# Editing a nanobody against translation initiation factor IF-1

The target is translation initiation factor IF-1.

Target sequence: MAKDDVIEVDGKVVDTMPNAMFTVELENGHQVLATISGKIRKNYIRILPGDKVQVELSPYDLTRGRITYRFK

Starting nanobody, numbered sequentially like the target: QVQLVESGGGLVQAGGSLRLSCAASGFTFEVIAMAWYRQAPGKEREWVAAIIPVLGITRYADSVKGRFTISRDNAKNTVYLQMNSLKPEDTAVYYCNVKELIAPFVQYDYWGQGTQVTVSA

Predicted structure:
Amino acid sequence: MAKDDVIEVDGKVVDTMPNAMFTVELENGHQVLATISGKIRKNYIRILPGDKVQVELSPYDLTRGRITYRFK
Amino acid sequence: QVQLVESGGGLVQAGGSLRLSCAASGFTFEVIAMAWYRQAPGKEREWVAAIIPVLGITRYADSVKGRFTISRDNAKNTVYLQMNSLKPEDTAVYYCNVKELIAPFVQYDYWGQGTQVTVSA
Repeated sequence: MAKDDVIEVDGKVVDTMPNAMFTVELENGHQVLATISGKIRKNYIRILPGDKVQVELSPYDLTRGRITYRFK
Repeated sequence: QVQLVESGGGLVQAGGSLRLSCAASGFTFEVIAMAWYRQAPGKEREWVAAIIPVLGITRYADSVKGRFTISRDNAKNTVYLQMNSLKPEDTAVYYCNVKELIAPFVQYDYWGQGTQVTVSA
């Protein structure tokens, strides 16, 4: 799957889970289980409930994503 | 019982058109996406087009953009693939796929039996 096939969406972190996983609610109410990107991890960006984030989804599994950016 | 019934495949000359249909029924939970995939002999199954109602979007593979259109009939839960300007490279078995959200964060994929599309030079 090429980079251009990912679906970028915005959402809000609702909950944290074990193993650096997060529940993210998208603006349409859909919830996904997300990990963090290597960029987020390398820059020691903390992700907390209430944070607004950008998530990458695959069209192959719409319940899973990867947080790539934290908005201020 | 979940049922996916594809139809509309066949033999067509290059430059021609076909319209595929997939009648979907029997889901217990929310349908979060409906899509078409295709598989040519000796190749891996590839994604072609999707309607993703849970996100309010439609997406196409680069190879079919501008030629194929996915749509659906909300009243009958039927998804269509309008295929225009067909090329021999589009020859494949086309599969209907439906994604059901069966539990929090758990997606299940249903597949039709496929319909053959053959595009002659």

All structures and binding outcomes here were computed, not measured.

## 1. Phe105Arg

In the binder's CDR3, Phe105 packed against target Thr23, Gln31, Val32 and Leu33, with backbone hydrogen bonds to Thr63 and Arg64. Arginine was predicted to weaken binding, and the starting design remained the parent. Of those contacts, only Val32, Leu33 and Thr63 survived, suggesting that a flexible, charged chain covered this partly hydrophobic patch less well than a ring.

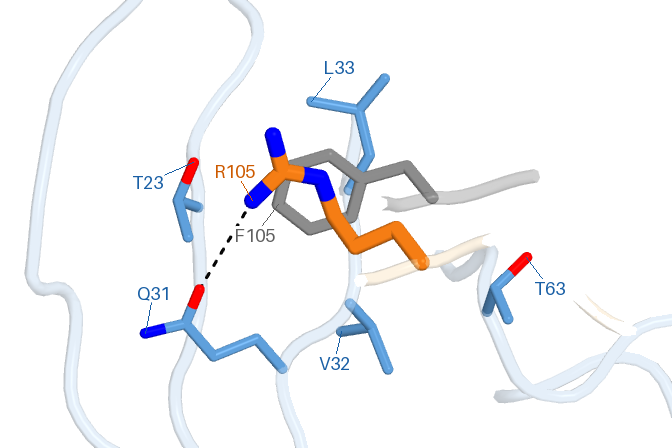
Phe105Arg, with the old side chain gray, the new one orange, and target Thr23, Gln31, Val32, Leu33 and Thr63 blue. Dashes in these pictures mark polar contacts in a single prediction; the text counts only contacts that most of the models share.

## 2. Ile102Pro

Ile102, also in CDR3, had no stable contact with the target. Computed binding went up, and this candidate became the parent. Proline made no lasting contact either, but may have helped by stiffening the loop. Elsewhere, binder Tyr37 gained a hydrogen bond to the target's Pro59 backbone, and binder Trp47 and Arg59 met target Ile7, although some other packing was lost.

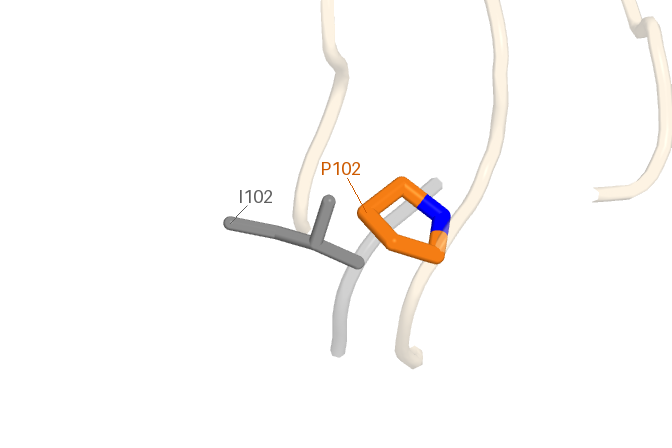
Ile102Pro, with no target residue near enough to draw.

## 3. Gln107Tyr

CDR3's Gln107 hydrogen-bonded to the backbone of target Tyr60 and Leu62 and rested against Asp61. The edit brought a large predicted loss and was dropped. The candidate could not be placed reliably on the target, perhaps because a bulky ring could not reproduce the amide's bonds.

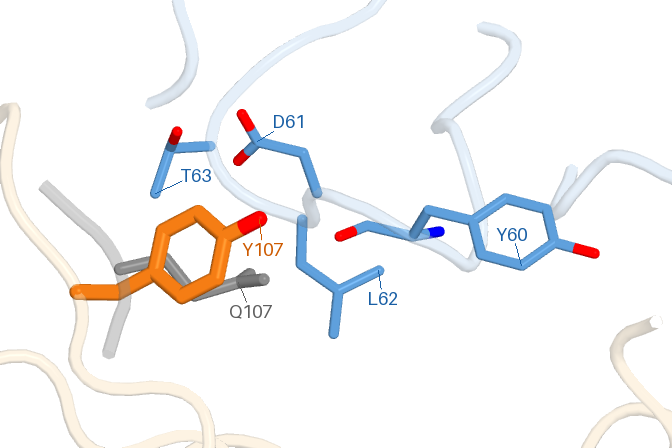
Gln107Tyr laid onto the parent's pose, beside target Tyr60, Asp61, Leu62 and Thr63.

## 4. Lys99Arg

Lys99 in CDR3 lay against target Leu62. With arginine, the candidate was far inferior by the score, so lysine stayed. Arginine bonded to the target's Pro59 backbone and packed on Tyr60 instead. The charge was unchanged, so its broader tip may have fitted poorly.

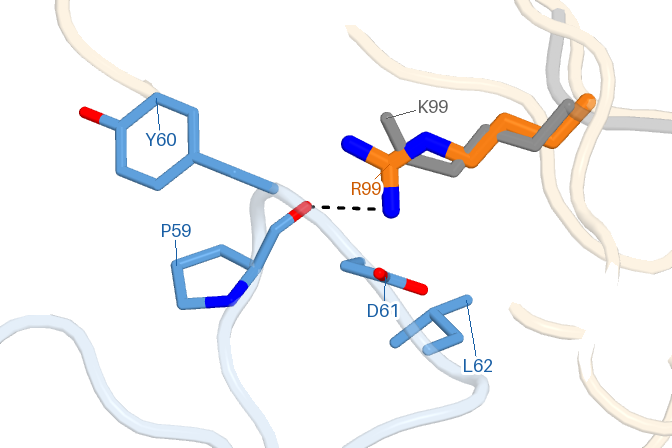
Lys99Arg among target Pro59, Tyr60, Asp61 and Leu62.

## 5. Arg59Leu

The binder's Arg59, in CDR2, packed on target Ile7 and hydrogen-bonded to the Glu8 backbone. The candidate was predicted to bind worse and was set aside. Leucine kept the packing but lost the bond, a likely cost. Binder Tyr37 and Asp62 also lost hydrogen bonds, and Trp47 left target Ile7.

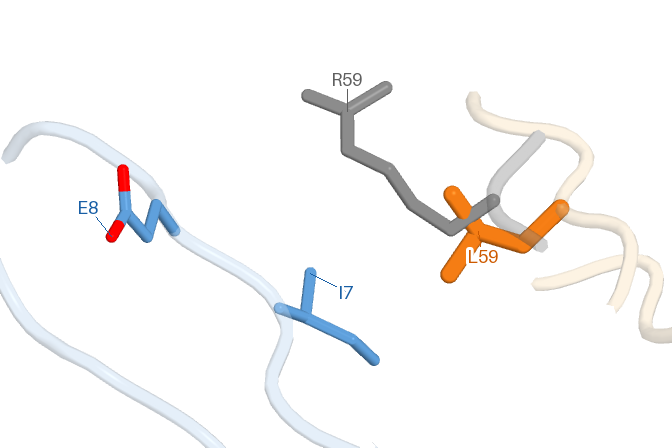
Arg59Leu beside target Ile7 and Glu8.

## 6. Val54Thr

Val54 in CDR2 touched target His30 and made a backbone hydrogen bond with Asn28. Threonine was predicted to strengthen binding, giving a new parent. It both packed against and hydrogen-bonded to target Asn28, while binder Glu30 engaged target His30 and binder Ile32 regained target Leu62. Adding a hydroxyl to a valine-like shape probably suited this polar loop.

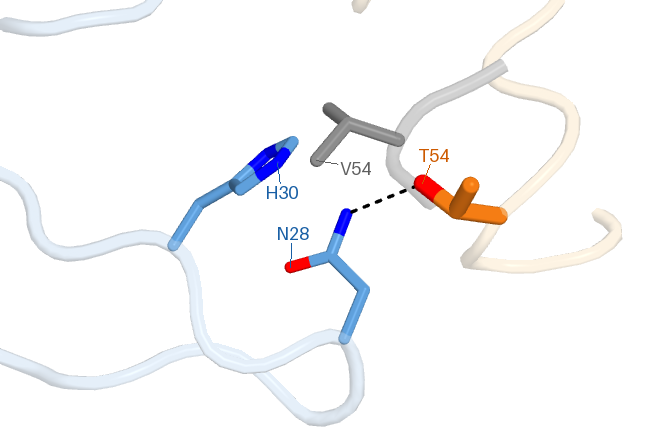
Val54Thr near target Asn28 and His30.

## 7. Ile52Met

CDR2's Ile52 only grazed target Ile7, Asn28 and Leu62. Computed binding went down sharply, and the parent was kept. No dependable pose emerged. Such light contacts hardly explain this, though the branched isoleucine may have supported the loop's shape.

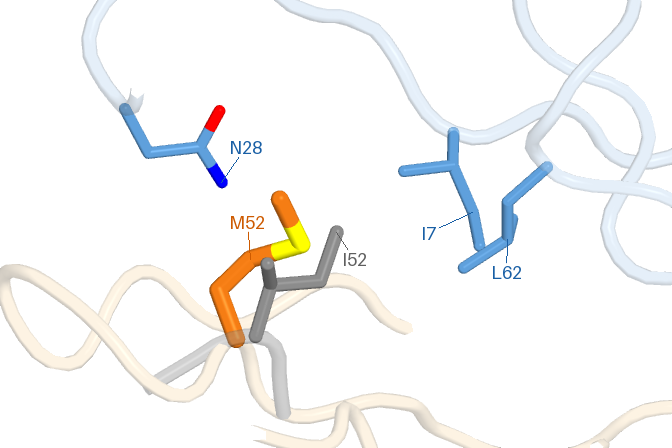
Ile52Met laid onto the parent's pose, near target Ile7, Asn28 and Leu62.

## 8. Asp109Gly

Asp109 in CDR3 made only glancing contact with target Tyr60. A large predicted loss followed, so aspartate was retained. Glycine held no contact with the target. Its backbone freedom might have loosened CDR3, but the contacts alone do not account for the result.

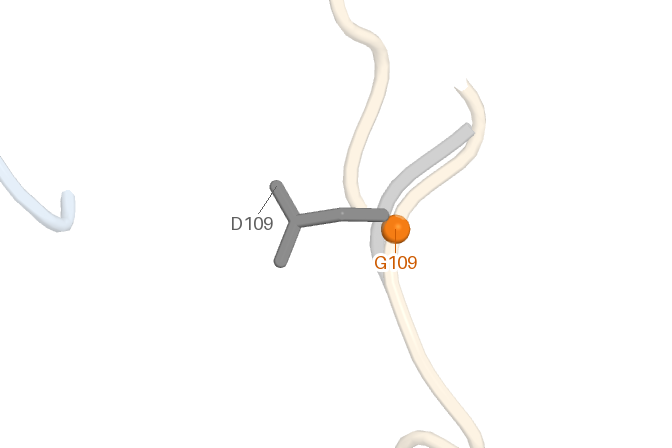
Asp109Gly, with the parent laid onto the new pose and no target residue close enough to show.

## 9. Thr54Ala

The parent's Thr54 packed against target Asn28 and hydrogen-bonded to it. Alanine was inferior by the score and was not kept. It still touched Asn28 but made no hydrogen bond, which pointed to the hydroxyl as the useful feature.

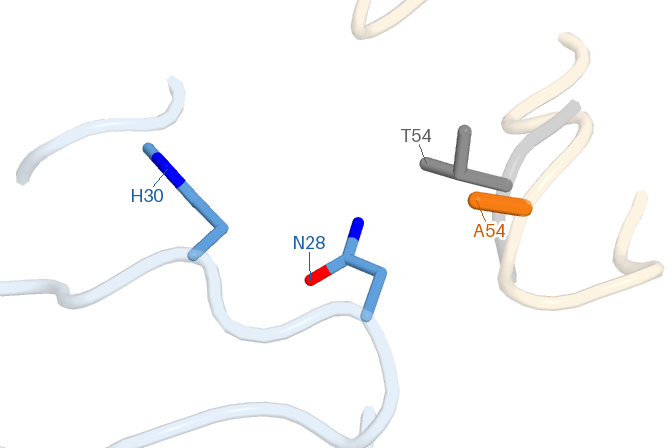
Thr54Ala beside target Asn28 and His30.

## 10. Thr54Pro

This edit also replaced Thr54, the binder's hydrogen-bonding partner for target Asn28. Proline was predicted to weaken binding, leaving the parent in place. It packed on target Asn28 and His30, but the added surface apparently did not repay the missing bond.

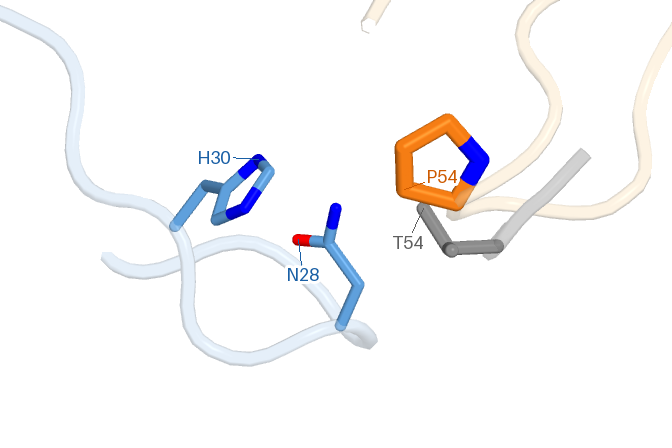
Thr54Pro with target Asn28 and His30.

## 11. Pro53Val

Pro53 in CDR2 had no persistent target contact. Computed binding stayed about level, and the edit was not adopted. Valine likewise stayed clear of the target, and neighboring contacts shifted only modestly, so this position seemed not to require proline.

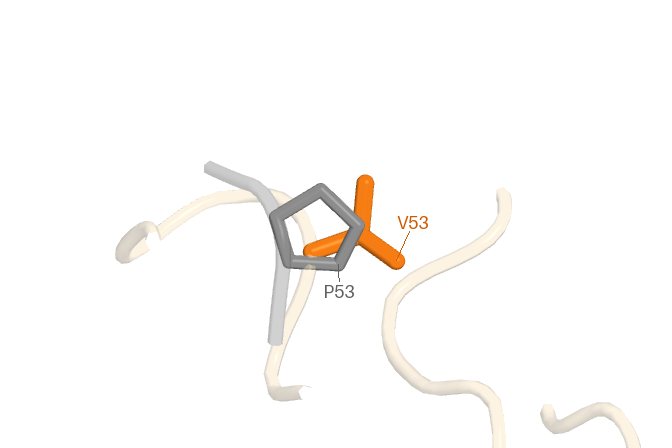
Pro53Val, with no target residue within drawing range.

## 12. Ile57Asn

CDR2's Ile57 brushed target Glu8 and Val9. The candidate was predicted to bind far worse and was discarded. Its placement on the target was uncertain. A polar amide may have removed hydrophobic support from the loop, although the faint original contacts left the cause open.

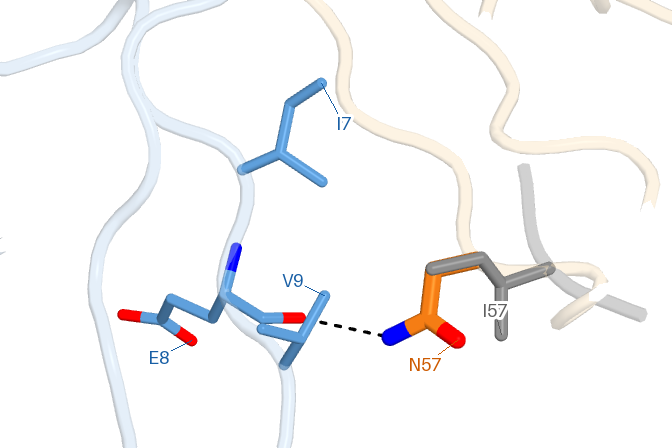
Ile57Asn near target Ile7, Glu8 and Val9.

## 13. Leu101Phe

Leu101 in CDR3 packed against target His30. The edit gave a predicted gain and was carried forward in a new parent. Phenylalanine kept His30 and also reached target Leu62 and Thr63. Bridging these sites with a broad ring plausibly outweighed the contacts that binder Glu30 and Ile32 lost.

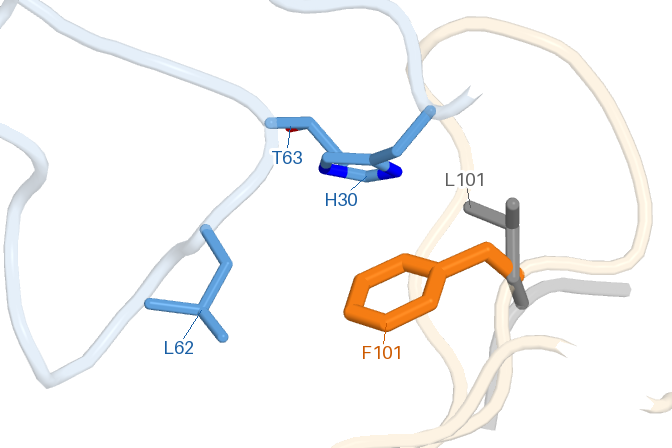
Leu101Phe among target His30, Leu62 and Thr63.

## 14. Thr54His

In this parent, Thr54 still touched and hydrogen-bonded to target Asn28. With histidine, computed binding went down, so threonine stayed. The ring packed on Asn28 without bonding to it. Polarity alone seemed insufficient, with the reach and direction of the bonding group also mattering.

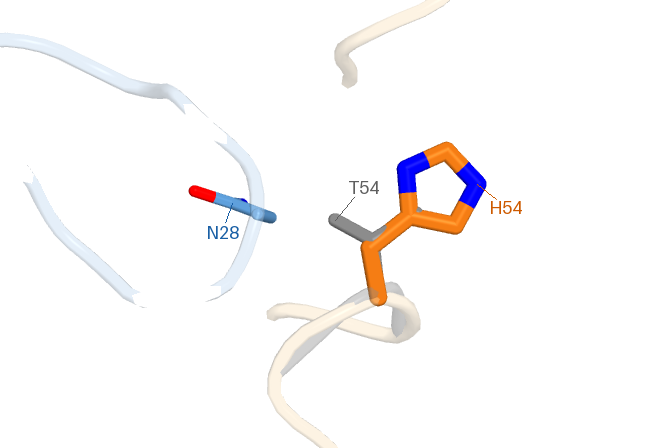
Thr54His next to target Asn28.

## 15. Leu55Ile

CDR2's Leu55 lay across target Leu26, Glu27 and Asn28. Its isomer was inferior by the score and was rejected. Isoleucine kept Glu27 and Asn28 but missed Leu26, probably because branching nearer the backbone put less bulk within reach of that hydrophobic partner.

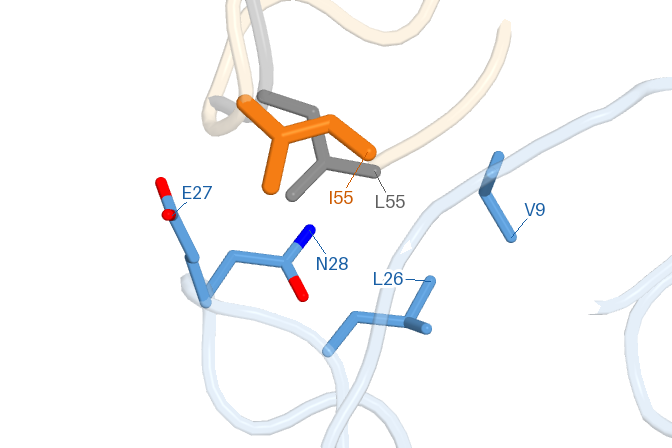
Leu55Ile with target Val9, Leu26, Glu27 and Asn28.

## 16. Pro104Asn

Pro104 in CDR3 skimmed target Gln31. Predicted binding was essentially unchanged, and the parent stood. Asparagine touched Gln31 just as lightly, consistent with a tolerant position at the edge of the interface.

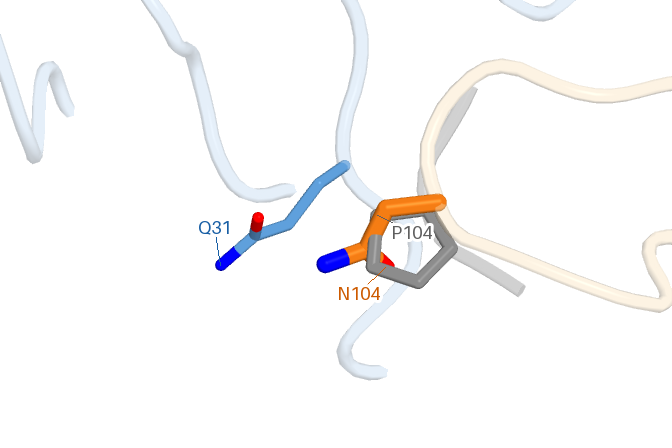
Pro104Asn beside target Gln31.

## 17. Arg59Ile

Binder Arg59 still packed on target Ile7 and bonded to the Glu8 backbone. Isoleucine was predicted to weaken binding greatly and was not retained. Like leucine, it kept only the packing, and binder Trp47 again lost target Ile7. Both results suggested that this site needed hydrogen bonding as well as nonpolar surface.

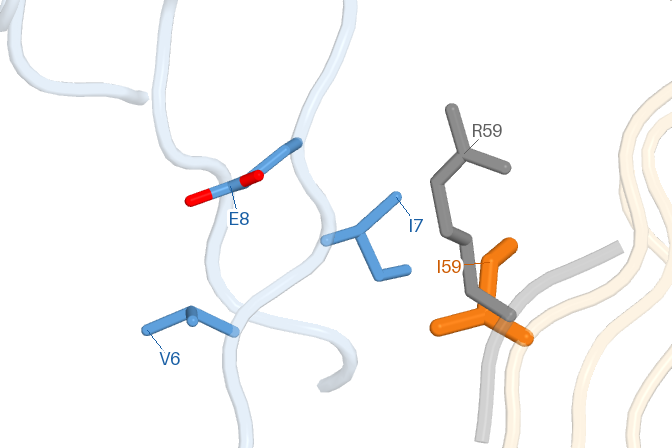
Arg59Ile near target Val6, Ile7 and Glu8.

## 18. Phe105His

Phe105 covered target Thr23, Gln31, Val32 and Leu33. The candidate was predicted to bind much worse, so phenylalanine remained. Histidine held only Gln31. Read with the arginine result, this implied that the patch favored a large nonpolar ring over polar alternatives, even an aromatic one.

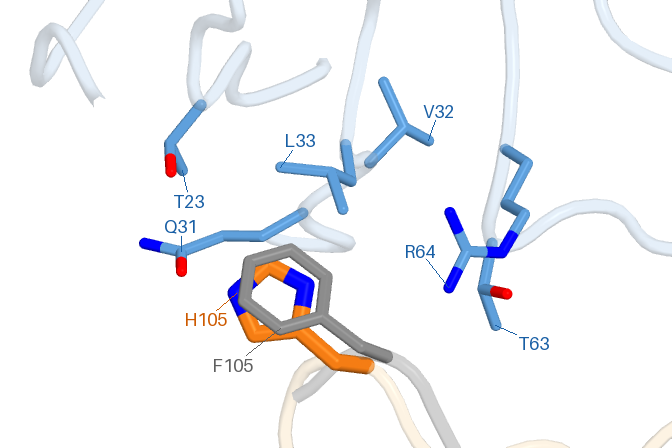
Phe105His with target Thr23, Gln31, Val32, Leu33, Thr63 and Arg64.

## The final design and the target's preferences

The best design was candidate 13, combining Ile102Pro, Val54Thr and Leu101Phe. It was predicted to bind far better than the starting nanobody, with a confidently modelled interface.

Final sequence: QVQLVESGGGLVQAGGSLRLSCAASGFTFEVIAMAWYRQAPGKEREWVAAIIPTLGITRYADSVKGRFTISRDNAKNTVYLQMNSLKPEDTAVYYCNVKEFPAPFVQYDYWGQGTQVTVSA

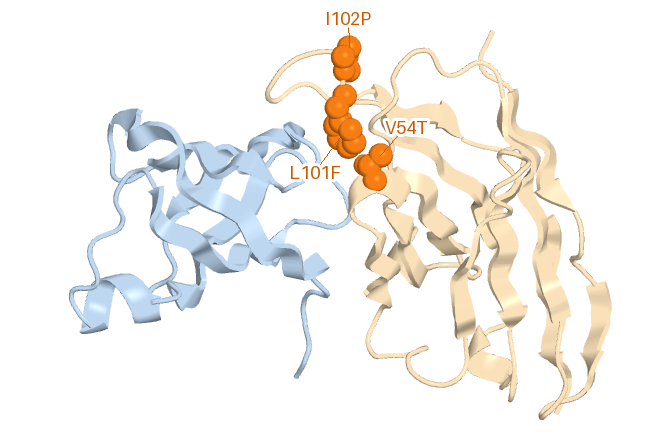
The final complex, with the target pale blue, the binder pale orange, and side chains changed from the start as orange spheres.

The predictions favored large nonpolar side chains at the binder's packing sites: Phe105 on the target's Val32 and Leu33 patch, Phe101 between target His30, Leu62 and Thr63, and Leu55 reaching target Leu26. Framework Tyr37 and Trp47, which were never edited, lay against the target's loop at Pro59 and Tyr60.

Well-placed hydrogen bonds were favored alongside this packing: binder Thr54 to target Asn28, binder Arg59 to the target's Glu8 backbone, and binder Gln107 to the target's Tyr60 and Leu62 backbone. Lysine was preferred to arginine at binder position 99, and proline to isoleucine at 102, possibly for loop shape.

The predictions argued against giving up those bonds for packing alone, or putting polar residues at binder position 105. Light contact did not guarantee freedom to edit: binder positions 53 and 104 tolerated the changes tried, but replacing Ile52, Ile57 or Asp109 brought large predicted losses.